Biochemist: A cysteine at the end of a helix marks this site, with a cluster of phenylalanines and an acidic turn nearby. The target is a thioredoxin-dependent peroxiredoxin from Spirurina: MTRAFIGRPAPAFTAEAVIDGDFKTISLSDYKGKYLVLFFYPSDFTFVCPTEIIAFSDRIDEFNALKCAVVAASTDSKFSHFAWICQPRKEGGLGNMRIPIMADPTQQISRDYGVLKEDEGIAYRGLFIIDGKGTIRQITINDLPIGRSVDEILRLVQALQYTDEHGEV

The starting binder is a nanobody: QVQLVESGGGLVQAGGSLRLSCAASGSIISGRLPGWYRQAPGKQRELVAAISKSGTIVYADSVKGRFTLSRDNAKNTVYLQMNSLKPEDTAVYYCNVRERRDYWGQGTQVTVSS

Co-folded model of the target and the binder:
């Protein structure tokens, strides 16, 4: 049963992630005071998935300018994430990443966020915009073949921050 | 600039062992992501083993328990000890060091006969 609802606290998480060529533990509480885009993808080492993840990573400076962090997640292990990052982009890899790639091998985070495809143990393409107080402000959940637009997510973060400062737009 | 020179490849019978070396010059390997990759004809280059910045070693599943990656910082060299070699390990083995971009050696051929 999902625990992720607009206007409610985001489900807490503590998990290993690959960050800057190494393994680190991250928690939802690390992002207090900043917006967070947390997005899930189905599997490491697919030919379709890396385009979307790479786009968020290559455009991270646009999110940073909005005081917004971006984290990707899947149910693959941290070692799978590391290996995929090591693989060059022209050979189907992620290459260098400027966003954390979080590991959810127990599938509990994907289940808590309501994006777990239980029969396959992979995540649907869910994306969650969480504000600095840890409240979910926007949810997108797409089926496996449908990616997300960086431009649309930037628009949504900007709009939410405007309403935070000035009320409803 | 970083130059990487691989050595230690050759022909070996199945079940045998080889030790590959990758000597780096022009920059220090320490603090970077050194690794070994391999490419069989007509296939994509795949990761064999790499070292994270804090020193955690990640192996491809197909080589776990048979291959051991190590480094000697004093010699600025990375090693790949390959034991229990199989014909499917036949490939050109490349050393890579990643900082902001990938630096590749020229490769060393490993051929495992049955």
């Amino acid at each position: 049963m999902t625990r992720a609802f607009i206007g409610r606290p985001a489900p807490a998480f503590t998990a290993e992630a690959v960050i800057d060529g190494d393994f680190k533990t991250i928690s939802l509480s690390d992002y207090k005071g900043k917006y967070l885009v947390l997005f899930f993808y189905p599997s490491d080492f697919t030919f379709v998935c890396p385009t979307e993840i790479i786009a968020f990573s290559d455009r991270i400076d646009e999110f940073n300018a909005l005081k917004c962090a971006v984290v990707a997640a899947s149910t693959d292990s941290k070692f799978s994430h590391f290996a995929w990052i090591c693989q060059p982009r022209k050979e189907g890899g992620l290459g260098n990443m400027r966003i954390p790639i979080m590991a959810d091998p127990t599938q509990q985070i994907s289940r808590d966020y309501g994006v777990l495809k239980e029969d396959e143990g992979i995540a649907y393409r869910g994306l969650f915009i969480i504000d600095g107080k840890g409240t979910i402000r926007q949810i997108t959940i797409n089926d496996l073949p449908i990616g997300r637009s960086v431009d649309e997510i930037l628009r949504l973060v900007q709009a939410l921050q405007y309403t935070d400062e000035h009320g409803e737009v | 600039q970083v130059q990487l020179v691989e050595s230690g490849g050759g022909l070996v019978q199945a079940g045998g062992s080889l030790r590959l070396s990758c000597a780096a010059s022009g920059s220090i390997i320490s603090g970077r992501l050194p690794g070994w990759y391999r490419q069989a004809p007509g296939k994509q280059r795949e990761l064999v083993a790499a070292i994270s910045k804090s020193g955690t070693i990640v192996y491809a599943d197909s080589v776990k328990g048979r291959f051991t990656l190590s480094r000697d910082n004093a010699k600025n060299t990375v090693y790949l000890q390959m034991n229990s070699l199989k014909p499917e390990d036949t490939a050109v083995y490349y050393c890579n060091v990643r900082e902001r971009r990938d630096y590749w050696g020229q490769g060393t051929q490993v051929t495992v006969s049955s």

How should I read the comparisons?

Structural biologist: Every structure and outcome here is a computer prediction, and none is a measurement. Numbering runs sequentially along each chain, with no antibody scheme.

Biochemist: The first trial is K53N/R98L. What do those binder residues touch?

Structural biologist: K53, in CDR2, forms a salt bridge with target D20, and R98, in CDR3, hydrogen-bonds to the backbone of target I85 and C86. The modelled interaction gets weaker. N53 keeps the backbone bonds to D20 and G21 but loses the salt bridge, while L98 merely rests against target N96. Either loss could matter.

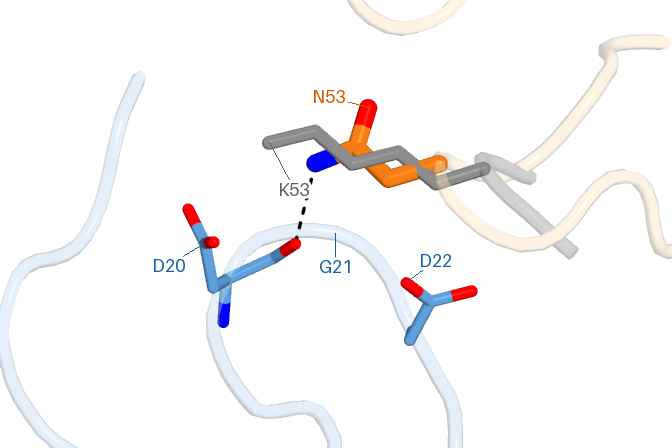
K53N beside target D20, G21 and D22, with the old side chain gray, the new one orange and target residues blue. Here and below, any dashes link polar atoms that lie close in one sampled model; a bond that most other predictions lack is treated as absent in the text.

Biochemist: What about S52K/T56S, again on the starting design?

Structural biologist: In CDR2, S52 hydrogen-bonds to target D22 and lies against F82, while T56 touches target F23. Predicted affinity is far lower. No reliable arrangement of the complex emerges, so I can only infer that lysine may be too long for the serine's space.

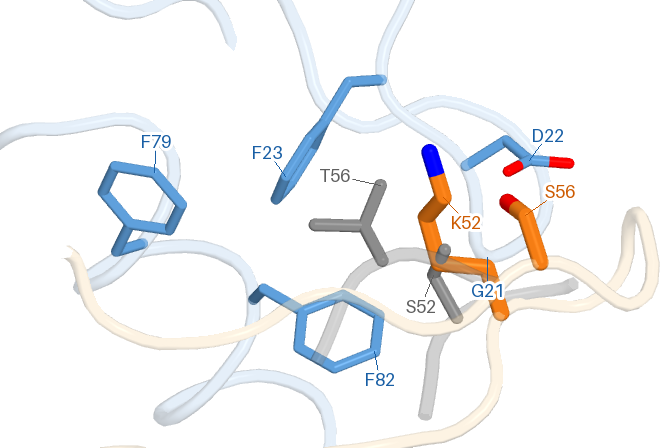
S52K/T56S near target D22, F23, F79 and F82.

Biochemist: And L33Q/R100G?

Structural biologist: L33, in CDR1, touches target G21, and the backbone of R100, in CDR3, bonds to target N96. The pair is predicted to improve binding and becomes the current lead. Q33 still meets G21, G100 only grazes N96, and binder R98 now also reaches target G95. Glycine may let the loop settle, but neither replacement is tested alone.

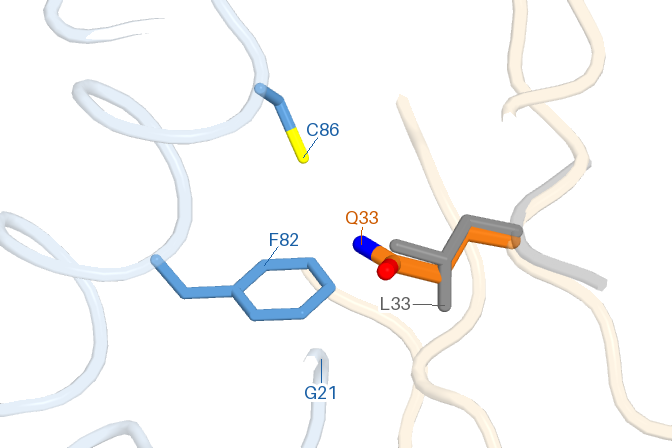
L33Q with target G21, F82 and C86.

Biochemist: With those carried forward, what does S52R/R98F do?

Structural biologist: It replaces the serine bonded to target D22 and the arginine bonded to the end of the target helix. This variant is far less likely to bind, by the model, and has no dependable placement. Arginine may crowd position 52, and a phenylalanine side chain cannot donate hydrogen bonds.

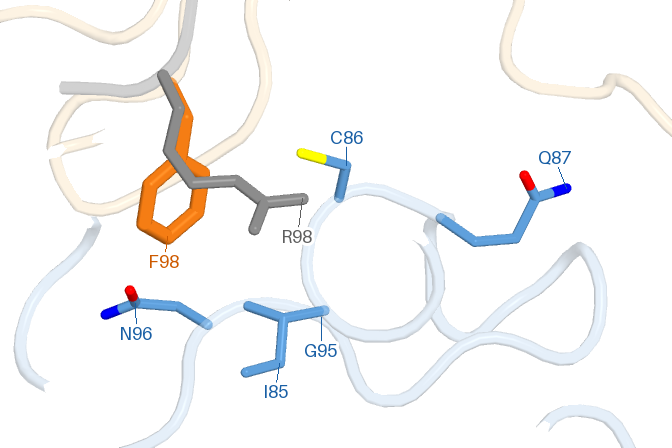
R98F laid onto the earlier design's pose, with target I85, C86, Q87, G95 and N96.

Biochemist: How does Q33Y/V58F fare?

Structural biologist: Q33 touches target G21, and V58, in CDR2, sits against target F79 and F82. The modelled interaction gets much weaker. Y33 adds contacts with target F82 and C86 and a hydrogen bond to N96, while F58 trades F79 for A83. But framework Q44 loses target E91, and L47 loses its backbone bond to target Q87. The larger rings may push the framework out of position.

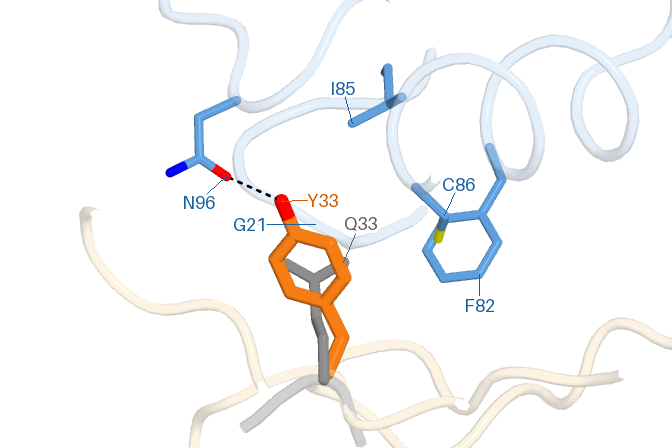
Q33Y among target G21, F82, C86 and N96.

Biochemist: What happens with S52R/T56S?

Structural biologist: The old residues meet target D22 and F82 from position 52, and F23 from position 56. The replacements are predicted to impair binding severely, leaving no trustworthy complex to inspect. As with lysine, I suspect the long side chain at 52, though losing threonine's methyl group could contribute.

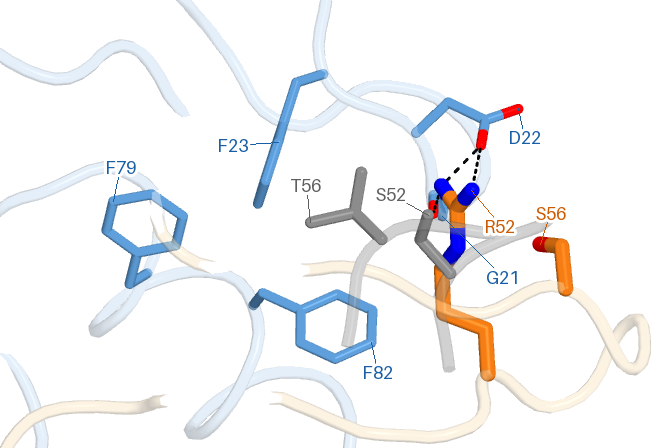
S52R/T56S beside target D22, F23, F79 and F82.

Biochemist: And A50G/R98G?

Structural biologist: A50, in CDR2, only brushes target F82 and C86, whereas R98 spans I85, C86, G95 and N96. Predicted affinity is much lower. G98 hardly reaches C86, and framework Y37 loses its hydrogen bond to that cysteine's backbone. Other binder residues gain contact with the phenylalanines, apparently too little to make up for the loosened hold on the helix end.

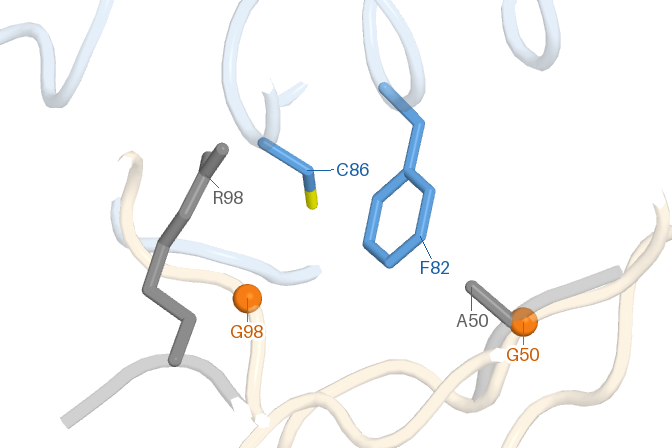
A50G/R98G near target F82 and C86, with the old binder laid onto the new pose.

Biochemist: What about the prolines of S52P/R98P?

Structural biologist: S52 supplies a hydroxyl to target D22, and R98 supplies donors to the target backbone. The model makes this design far less likely to bind and cannot place it with confidence. Proline offers neither kind of hydrogen bond and may also distort both loops.

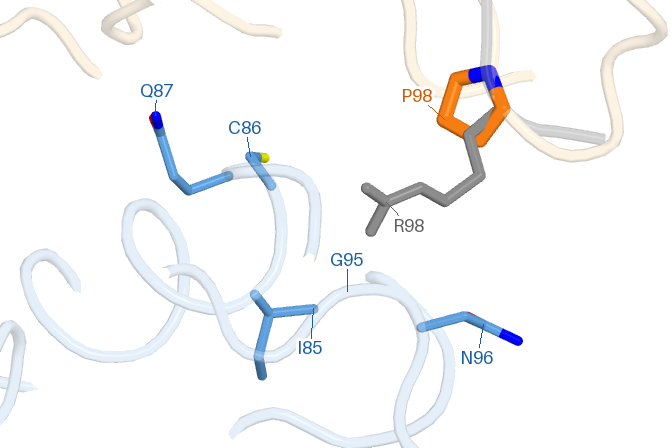
R98P laid onto the earlier design's pose, near target I85, C86 and N96.

Biochemist: How does I51V/R98L compare with the current lead?

Structural biologist: I51, in CDR2, scarcely meets target F82, while R98 bonds to I85 and C86. The modelled interaction becomes far weaker. L98 touches C86 without hydrogen bonding, and framework contacts from Q44 and L47 slip, although W104 gains a bond to target E91. Carbonyls exposed at a helix end suit a positive donor, so losing arginine is the likelier cause.

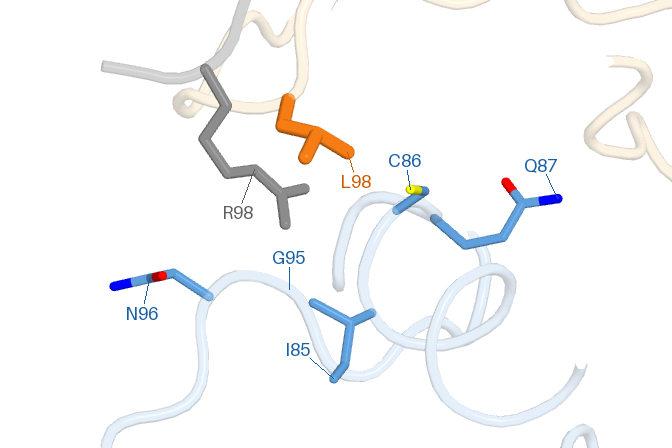
R98L with target I85, C86, Q87, G95 and N96.

Biochemist: What does Q33L/V58I give?

Structural biologist: Q33 lies against target G21, and V58 against F79 and F82. Predicted affinity is lower. The restored leucine adds target F82 and I58 adds F23, while binder K53 stops resting on G21. The contacts don't readily explain the decline.

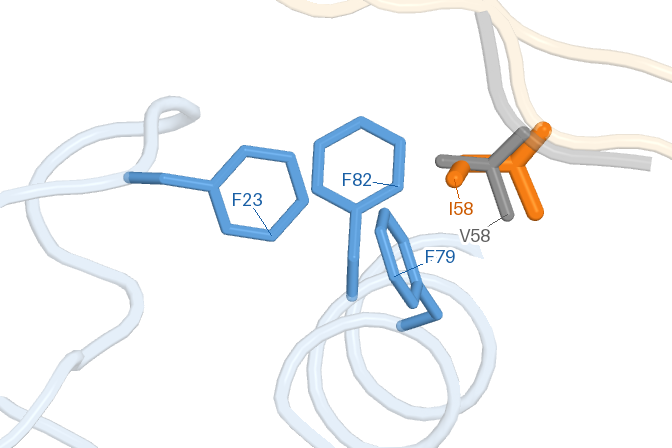
V58I beside target F23, F79 and F82.

Biochemist: And T56E/R98T?

Structural biologist: T56 leans on target F23, and R98 bridges the helix end and the loop holding target N96. This trial is predicted to impair binding greatly. E56 still touches F23, but T98 retains only a contact with C86. Threonine seems too short to replace arginine's bonds, and a carboxylate may suit the aromatic patch poorly.

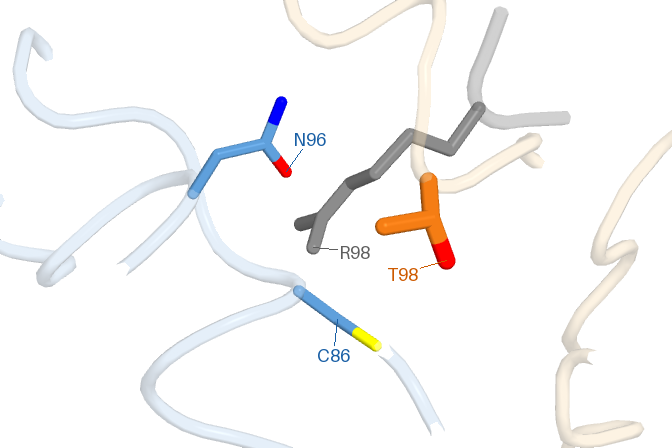
R98T near target C86 and N96, with the old binder laid onto the new pose.

Biochemist: What comes of S52D/G100K?

Structural biologist: S52 bonds to target D22, and G100 just skims N96. The variant is much less likely to bind, by the model, and its position on the target is uncertain. Aspartate would plausibly repel D22, though lysine could also undo a loop shape that glycine allows.

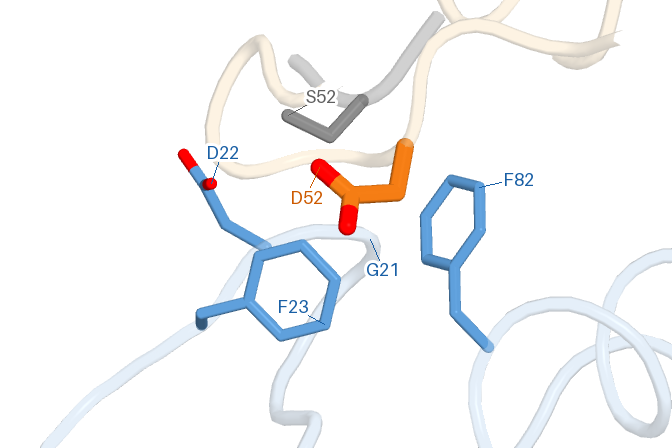
S52D laid onto the earlier design's pose, with target G21, D22, F23 and F82.

Biochemist: How about S54T/T56L?

Structural biologist: S54, in CDR2, holds target D22 through both backbone and side chain, and T56 touches neighbouring F23. Predicted affinity is far lower, with no convincing bound arrangement. An extra methyl at 54 might disturb the turn around D22, but leucine at 56 cannot be excluded as the cause.

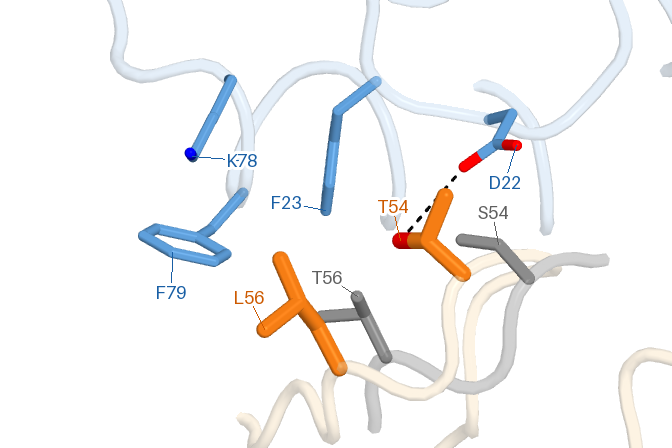
S54T/T56L with target D22, F23, K78 and F79.

Biochemist: And A50S/R98V?

Structural biologist: A50 sits at the edge of contact with target F82 and C86, and R98 bonds to the I85 and C86 backbone. The modelled interaction gets much weaker, and no reliable contacts can be read. Valine lacks arginine's reach and donors, while serine may bring a hydroxyl into nonpolar surroundings.

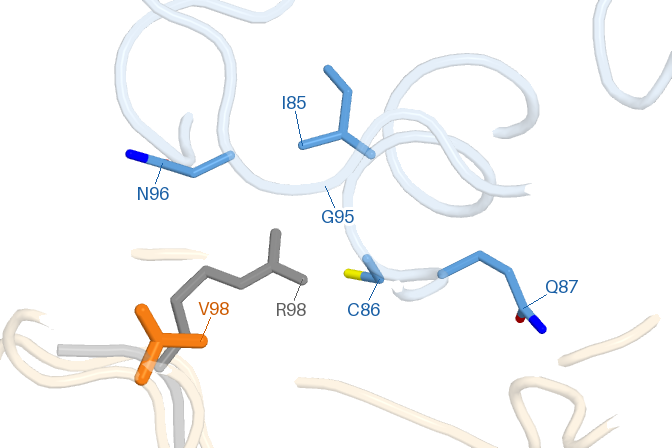
R98V laid onto the earlier design's pose, beside target I85, C86 and N96.

Biochemist: What does Q33T/T56F do?

Structural biologist: Q33 contacts target G21, and T56 contacts F23. Predicted affinity is about the same, so the current lead stays. T33 keeps G21, and F56 spreads across target F23, F79 and F82. Framework Q44, R45 and L47 each give up contact, however, which may offset the aromatic gain.

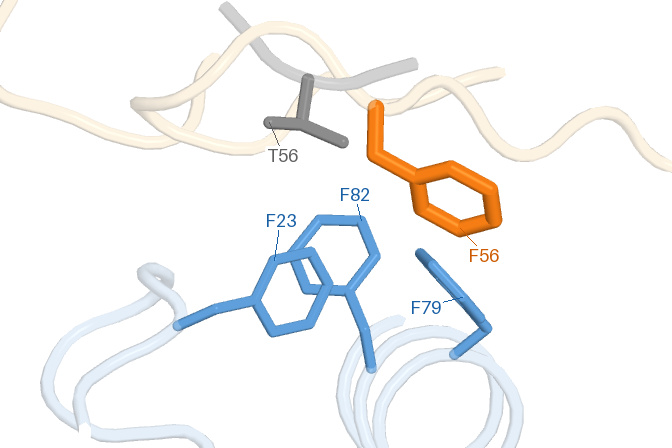
T56F with target F23, F79 and F82.

Biochemist: What about P34A/T56V?

Structural biologist: P34, in CDR1, has no lasting target contact, while T56 rests on target F23. The modelled interaction gets stronger, and both replacements join the current lead. A34 stays clear of the target and V56 keeps F23. Binder Q33 shifts from G21 to F82, which A50 now also meets, and R98 lets go of C86 but keeps its bond to I85. Swapping a hydroxyl for a methyl plausibly suits F23, though removing proline might instead help by relaxing the binder's backbone.

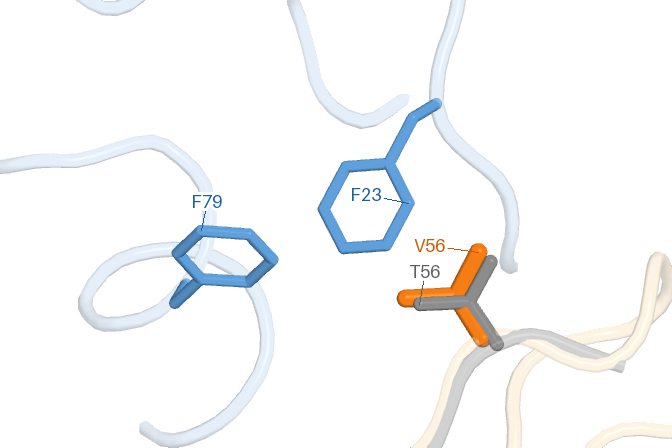
T56V beside target F23 and F79.

Biochemist: On that background, how does I51V/R98Y fare?

Structural biologist: I51 grazes target F82, and R98 bonds to I85 and lies along N96. The pair is predicted to impair binding sharply. V51 remains marginal, and Y98 keeps N96 but loses the I85 bond. Binder Q33 gains a bond to N96, which apparently cannot substitute. An internal effect of I51V is also possible.

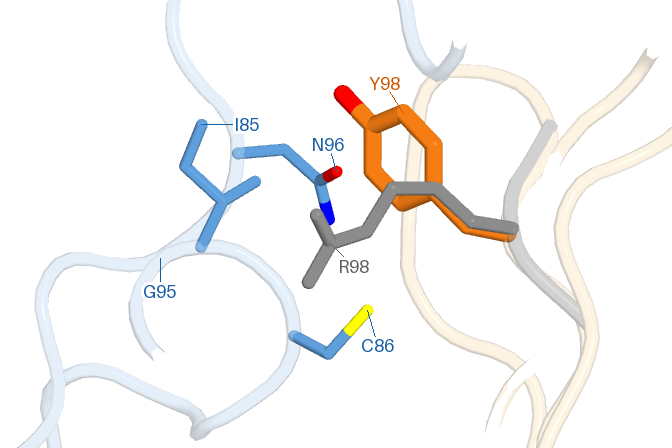
R98Y with target I85, C86, G95 and N96.

Biochemist: And I29V/E99D?

Structural biologist: Neither I29 in CDR1 nor E99 in CDR3 touches the target consistently. Predicted affinity is essentially unchanged, and the current lead stays. The shorter side chains make no persistent contact either, which probably explains the indifference.

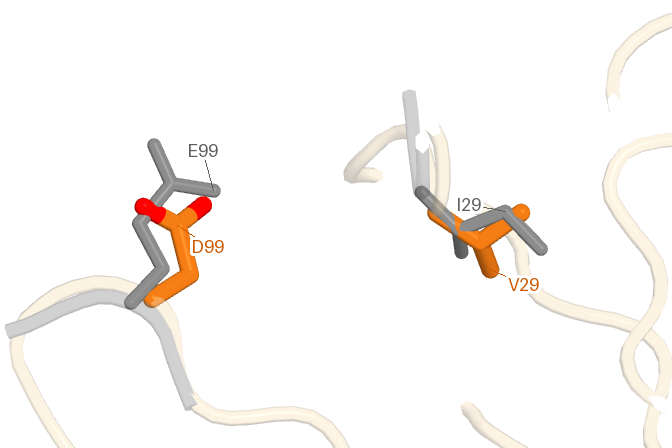
I29V/E99D, with no target residue near enough to be drawn.

Biochemist: Which design comes out best overall?

Structural biologist: The one carrying L33Q/P34A/T56V/R100G. Its predicted affinity is far higher than the starting design's, and its interface is confidently modelled. Its sequence is: QVQLVESGGGLVQAGGSLRLSCAASGSIISGRQAGWYRQAPGKQRELVAAISKSGVIVYADSVKGRFTLSRDNAKNTVYLQMNSLKPEDTAVYYCNVREGRDYWGQGTQVTVSS

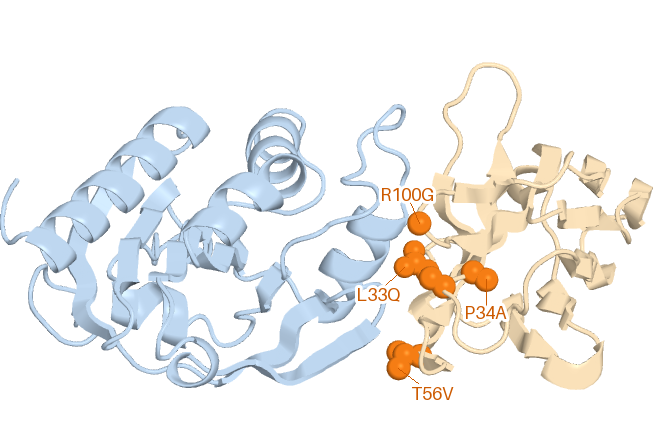
The whole final complex, with the target pale blue, the binder pale orange and the side chains that differ from the start as orange spheres.

Biochemist: So what does this target want from a binder?

Structural biologist: The predictions favor polar anchors on either side of a compact hydrophobic centre. At the acidic turn, they favor small hydroxyl side chains, S52 and S54, around target D22, with K53 pairing with target D20. At the helix end, they favor R98 donating to the target's I85 backbone. Every variant lacking that arginine has lower predicted affinity, although each carries a second replacement.

Between the anchors, binder V56 covers target F23, while Q33, A50 and V58 meet F82. Glycine at 100 and alanine at 34 accompany the gains without steady contacts of their own. The framework takes part too, with Y37, Q44, R45, L47 and W104 lining the target from A83 to E91.

The predictions argue against long, charged or proline residues at 52, against giving up the arginine at 98, and against aromatic rings at 33 and 58 together. Position 56 can accommodate a ring, but the best design has valine there. Modest nonpolar side chains that leave the hydrogen-bonding anchors in place are favored over bulk that simply adds contact.